The target is a HEPN AbiU2-like domain-containing protein from Phenylobacterium sp., with this sequence: MSEPAPDIFEEDQLLAQTARMDFAFARHVQQKALATEDTAELSDLARAYTRLTRSLRQTLALLSKLRADRAKTEREAPRRSAQDLHEQAIDERTAQVQDAVERVISAAADGDEALHTDWCHRFDREVDDWNEKPDWIVDDVDTVIRRVCKALGLPDDYAQRWRDLPAPTFFPDPEPSTPEDVAAANAAARAFTAGLHATAPDLTPARPSKPPWRPSG

The starting design is a 68-residue minibinder: MTPQEQYDELYENIKEILETYIQKARDDGGDIKKIRIYKRAMIRLEKLYGSGSSSALIRFFEFVKELA

In silico complex, binder last:
Amino acid sequence: MSEPAPDIFEEDQLLAQTARMDFAFARHVQQKALATEDTAELSDLARAYTRLTRSLRQTLALLSKLRADRAKTEREAPRRSAQDLHEQAIDERTAQVQDAVERVISAAADGDEALHTDWCHRFDREVDDWNEKPDWIVDDVDTVIRRVCKALGLPDDYAQRWRDLPAPTFFPDPEPSTPEDVAAANAAARAFTAGLHATAPDLTPARPSKPPWRPSG
Amino acid sequence: MTPQEQYDELYENIKEILETYIQKARDDGGDIKKIRIYKRAMIRLEKLYGSGSSSALIRFFEFVKELA
């Protein structure tokens, strides 16, 4: 007994074609608007342009959702499952190593804010190179943790017994915040999320700021 | 709204930004390096949330804005 074929709509092709049509019409309307000196015609063309660009954004949002749903379906396929398990193994190993290393850093820094920050920065800078190597998930996790700690110059005795170390302190001397500061941050975060959903272009900032869990500003 | 509710809301809002970054990276062809960066940030967010420090979360929000 085979699974029934999913109810396949050509929605992706229809939406893509609609988006191409909307874009072409919007460009045509824009070209006419740039060429006209007739105020009444310009006003009509501006309204048409607004409707077309609204339709285009809506169509692209729907297309993005459809592609996300398709990616989810492909992730569930047996072939996708092997690739997903590998990525999951990397992620789980990274979480284990990050937890252990951060405990070692916190204990070794012993309240020295500058030293703590330097070690965290070096870990963040180098972990992307380490987790691409096959031994990241193949070797025993304690072996990996000791290797990372050695590379960062952290004490091996702390690395060996990292499970006995206390949870890391990210801000040994954190400044208090007011309820107004938290409310402003929440409003800013909601506005930022809304901006992410409204934007079609790539939103890749060039340089992240220093992490707030490090006290250097 | 209580200070704890504001704190929990800040966590959820930052988490939503990171989840949105991950989804956009998957939609743009699944750039594995970007996805790993965002997943590491998620791990840090969970630990910062456990600390109870609202100033730490606010600083982390600023970092997250620059991450993508």

The site spans several target helices and a loop. Binder helices 1 and 3 lie along a largely nonpolar stretch that includes the target's Ala185, Ala189, Phe192 and Leu196, with its Asn186 offering hydrogen bonds. Binder helix 2 faces the target's acidic Asp99 and Asp128, while the target loop presents Phe170 and Phe171.

All structures and binding effects here, however plausible, are computed rather than measured. Each mutant is built on and compared with the baseline, the best design so far.

Changing binder serine 54 to histidine leaves predicted binding unaltered. On helix 3, the serine only grazes target Ser177 and Val182, whereas the larger ring rests against Val182. The pose also shifts: binder Arg36, Arg44 and Phe63 reach target Asn131, Glu102 and Phe170, respectively, while binder Ile17 loses target Ala189. Gains and losses may cancel, and the starting design remains the baseline.

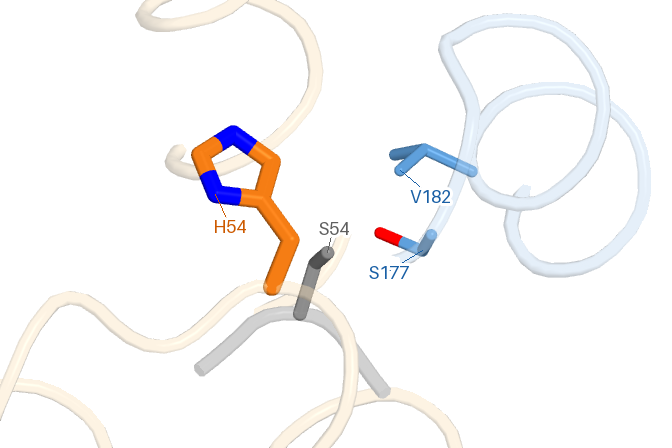
Binder serine 54 to histidine beside target Ser177 and Val182, with the old side chain gray, the new one orange and target residues blue. Only one of the repeated predictions is pictured each time, with dashes for its possible hydrogen bonds; the text goes by what most predictions agree on, which may be fewer bonds.

The glutamate 62 to asparagine mutant maintains its predicted affinity. Neither side chain holds a lasting contact with the target from this position on binder helix 3, so removing the charge probably costs nothing at the interface. Glutamate stays.

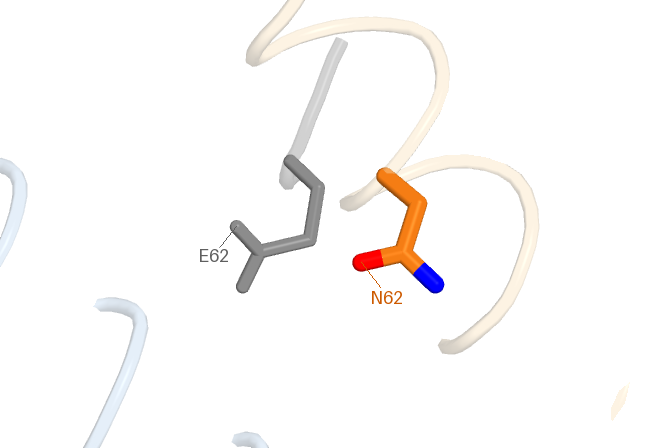
Binder glutamate 62 to asparagine, with no target residue near enough to draw.

With leucine 48 to valine, the binder's computed affinity rises. Both side chains sit against target Phe170 from helix 2, so the contacts alone do not explain the gain. Valine is shorter and branches closer to the backbone, and it may fit more comfortably beside the aromatic ring. This mutant becomes the baseline.

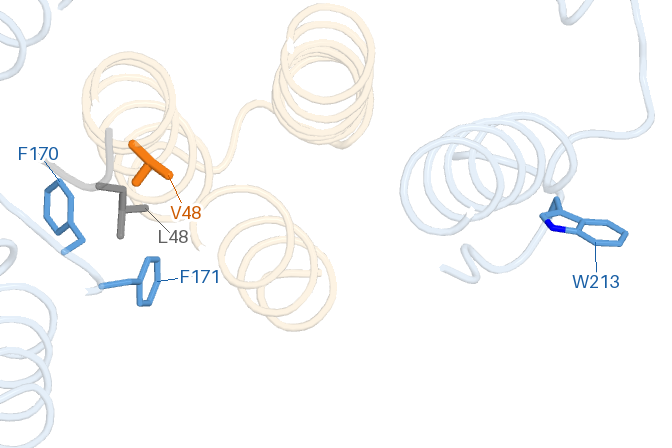
Binder leucine 48 to valine, with target Phe170, Phe171 and Trp213.

The lysine 33 to arginine mutant is predicted to bind much like the baseline. On binder helix 2, lysine just brushes target Asp128, while arginine lies against it and forms salt bridges with target Asp129 and Glu132. Exposed charge pairs must pay for displacing water and restraining flexible side chains, which may be why these bring no clear benefit. The edit is not kept.

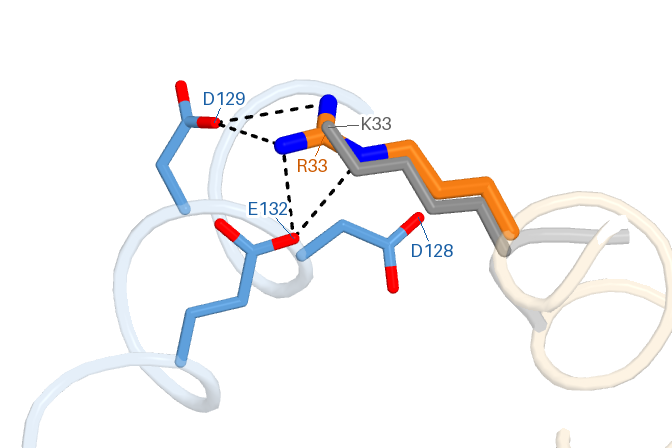
Binder lysine 33 to arginine, with target Asp128, Asp129 and Glu132.

Once binder phenylalanine 63 is changed to tryptophan, binding is expected to increase over the baseline. The phenylalanine, on helix 3, has no consistent target partner, and the tryptophan just reaches target His121. So light a touch is an incomplete explanation, though the larger ring may begin to fill space between the proteins. The baseline now carries Trp63 along with Val48.

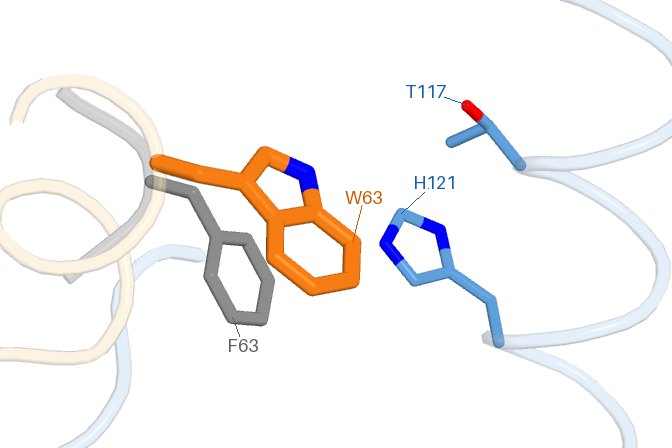
Binder phenylalanine 63 to tryptophan, with target Thr117 and His121.

Isoleucine 37 to arginine, on binder helix 2, is expected to improve binding. Isoleucine makes no sustained contact with the target, but the long, positive arginine forms a salt bridge with target Asp128. Elsewhere, binder Arg40 now packs against target Asp124, and binder Trp63 settles onto target His121. The gain plausibly comes from placing a complementary charge by an acidic patch, together with closer packing around it. Arg37 joins the baseline.

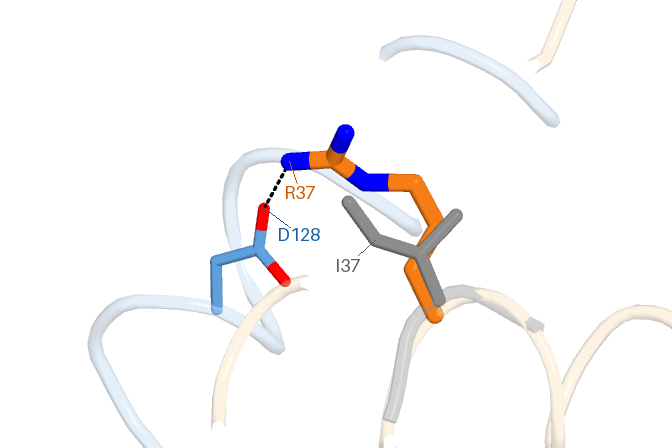
Binder isoleucine 37 to arginine, with target Asp128.

For arginine 59 to lysine, the prediction is unaltered binding. In the current baseline, this arginine on binder helix 3 pairs with target Glu113 and leans on target Phe171, and lysine does the same. A positive charge on a long hydrocarbon stem seems sufficient for both jobs. The baseline keeps arginine.

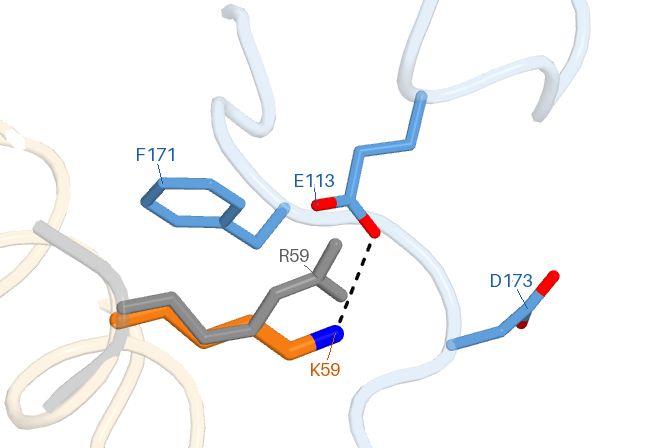
Binder arginine 59 to lysine, with target Glu113, Phe171 and Asp173.

The leucine 10 to methionine mutant's modelled affinity holds steady. Either residue on binder helix 1 packs against target Ala185 and Asn186 and hydrogen-bonds to Asn186 through its own backbone. Binder Gln6 gains a hydrogen bond to the backbone of target Pro179, while binder Ile17 loses touch with target Ala189. The two nonpolar side chains appear about equally suitable, and leucine is retained.

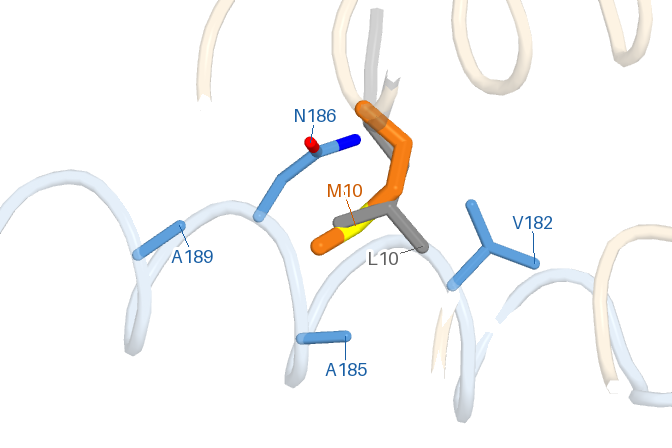
Binder leucine 10 to methionine, with target Val182, Ala185, Asn186 and Ala189.

With phenylalanine 61 to leucine, the binder's predicted affinity stays about where it is. From helix 3, phenylalanine covers target Ala188 and Ala189, whereas leucine covers target Ala185 and Ala189. This surface of small methyl groups apparently accepts an aliphatic partner as readily as an aromatic one. The baseline is unchanged.

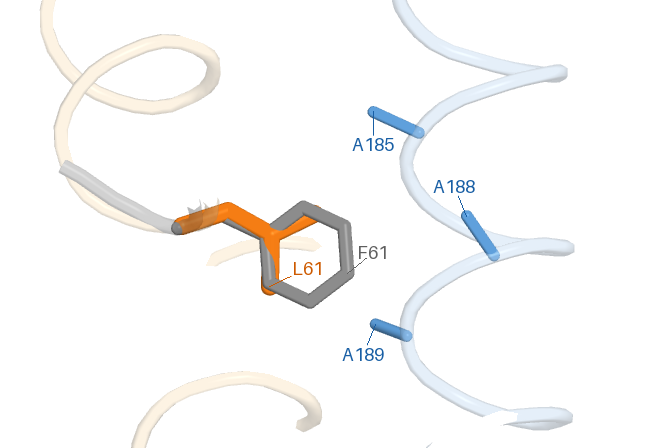
Binder phenylalanine 61 to leucine, with target Ala185, Ala188 and Ala189.

The glutamate 9 to histidine mutant is much the same as the baseline in computed binding. On binder helix 1, glutamate rests on target Asn186 and forms a salt bridge with target Arg190. Histidine gives up the bridge and only skims Asn186, which suggests that the charge pair contributes little overall. The edit is set aside.

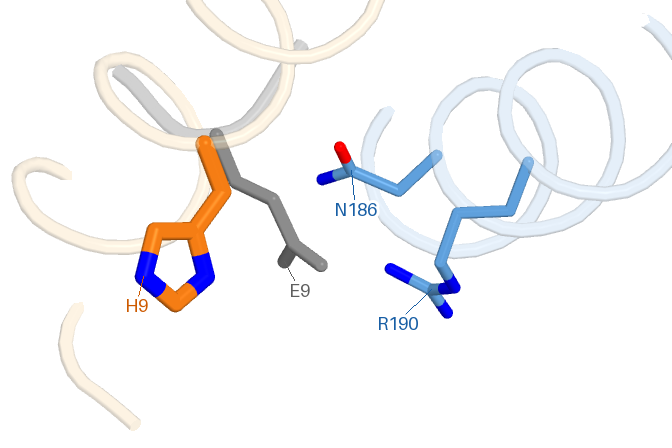
Binder glutamate 9 to histidine, with target Asn186 and Arg190.

When the edit is glutamate 9 to arginine, binding is expected to stay level with the baseline. The binder's arginine preserves the packing against target Asn186 but loses the salt bridge to target Arg190. Since even a charge reversal is tolerated, this position probably has room to turn its charge toward water. Glutamate remains in place.

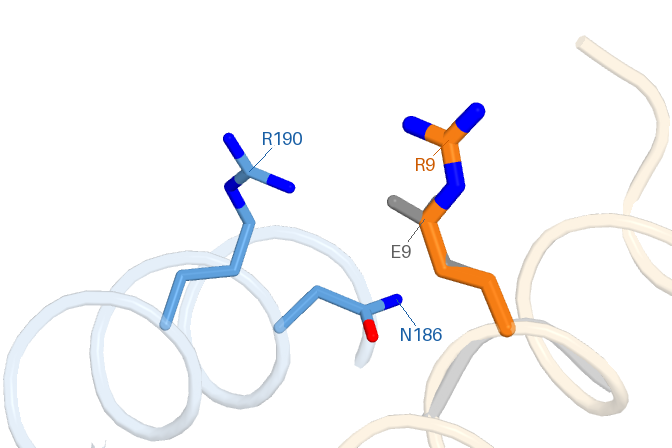
Binder glutamate 9 to arginine, with target Asn186 and Arg190.

Lysine 65 to glutamate, on binder helix 3, is expected to leave binding as it is. Both residues lie against target Phe192 despite their opposite charges. The contact likely depends on the methylene groups that they have in common. The edit is not carried forward.

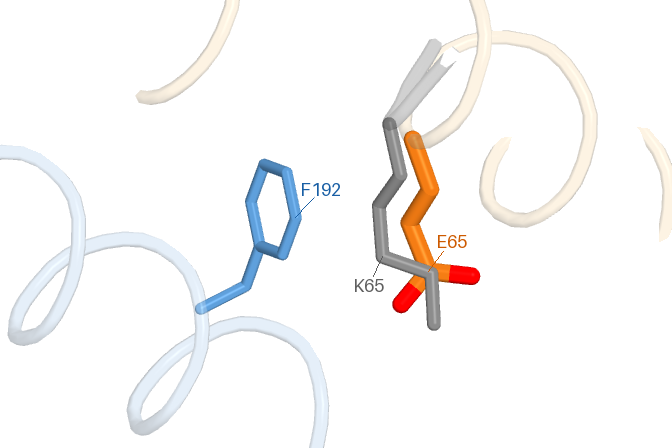
Binder lysine 65 to glutamate, with target Phe192.

For arginine 36 to lysine, the prediction is impaired binding. In the baseline, this arginine on binder helix 2 bridges target Glu87 and Glu132 and packs against target Ile90 and Asn131. Lysine retains only the salt bridge to Glu87. Arginine's broad, flat guanidinium group can engage several neighbours at once, and lysine's compact amine apparently cannot replace it here, despite carrying the same charge. Arginine stays.

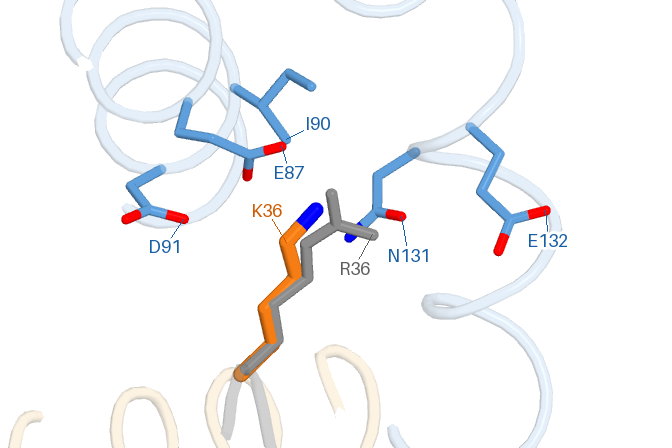
Binder arginine 36 to lysine, with target Glu87, Ile90, Asp91, Asn131 and Glu132.

The lysine 24 to glutamate mutant's predicted affinity is maintained. From binder helix 1, lysine donates a hydrogen bond to the backbone of target Leu196. Glutamate cannot donate that bond and makes only glancing contact with the leucine. Water may readily replace such a bond at the edge of the site. The baseline keeps lysine.

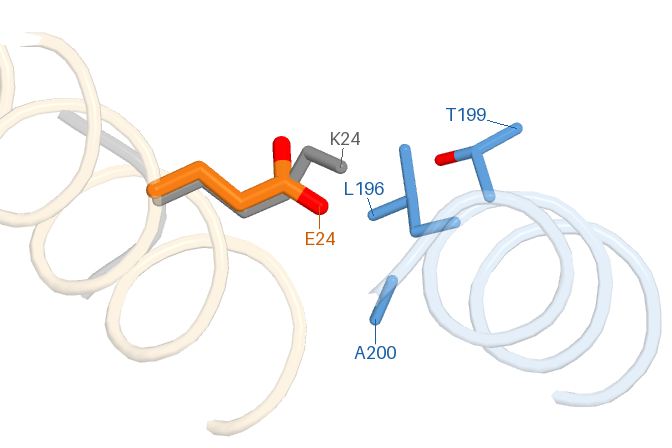
Binder lysine 24 to glutamate, with target Leu196, Thr199 and Ala200.

With lysine 65 to arginine, the binder's modelled affinity is essentially unchanged. Arginine rests on target Phe192 just as lysine does. Taken with the glutamate mutant at this position, the result suggests that the ring is fairly indifferent to the group at the side chain's tip. Lysine is retained.

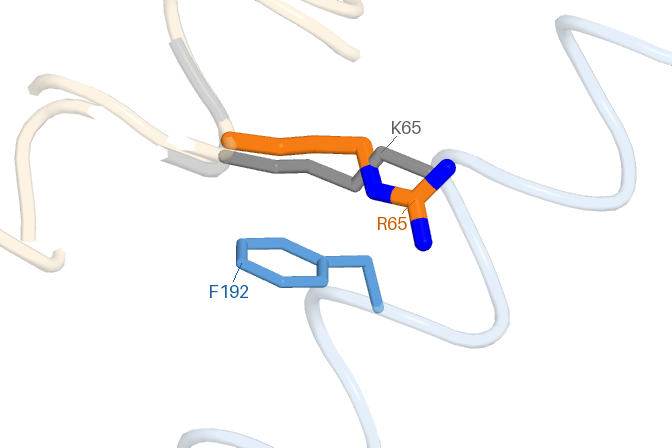
Binder lysine 65 to arginine, with target Phe192.

The serine 53 to isoleucine mutant is predicted to bind about as well as the baseline. This residue lies in a binder loop, and either side chain only grazes target Pro174. Added nonpolar bulk generally helps when it becomes buried, which does not seem to happen here. Serine stays.

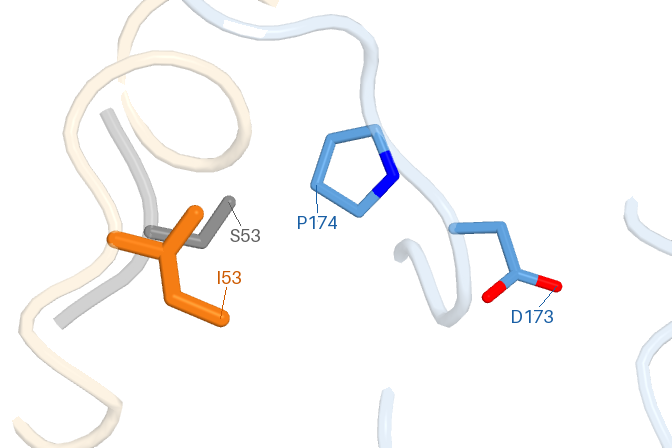
Binder serine 53 to isoleucine, with target Asp173 and Pro174.

The best design of the series combines leucine 48 to valine, phenylalanine 63 to tryptophan and isoleucine 37 to arginine. Its predicted binding is far better than that of the starting design, and its interface is modelled with confidence.

Its sequence is: MTPQEQYDELYENIKEILETYIQKARDDGGDIKKIRRYKRAMIRLEKVYGSGSSSALIRFFEWVKELA

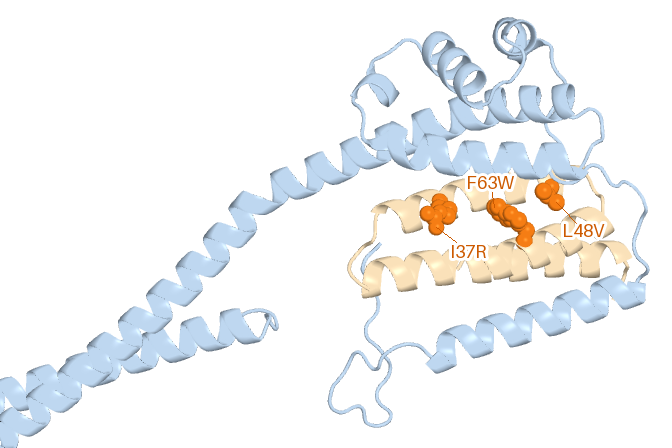
The whole final complex, with the target pale blue, the binder pale orange and the side chains that differ from the start shown as orange spheres.

Against this target, the predictions favor a positively charged binder helix 2 facing the acidic surface. Binder position 36 does better with arginine than with lysine between target Glu87 and Glu132, and position 37 does better with arginine than with isoleucine beside target Asp128. Binder Lys39, Arg40, Arg44 and Lys47 extend the salt bridges across target Asp91, Asp99, Glu102, Asp124 and Asp128, although no mutant tests them individually. The predictions also favor a compact valine at binder position 48, against target Phe170, and a large tryptophan at position 63, against target His121.

Much of the remaining modelled interface is nonpolar. Binder Leu10, Ile17, Tyr21, Ile58 and Phe61 cover the target helix from Val182 to Leu196, with methionine tolerated at binder position 10 and leucine at 61. Binder position 59 accepts either arginine or lysine beside target Glu113 and Phe171. The predictions offer little reward for changing charge at binder positions 9, 24, 62 and 65, or for adding bulk at 33, 53 and 54. The substitution they argue against is lysine for binder Arg36, where the shape and reach of the side chain appear to matter beyond its charge.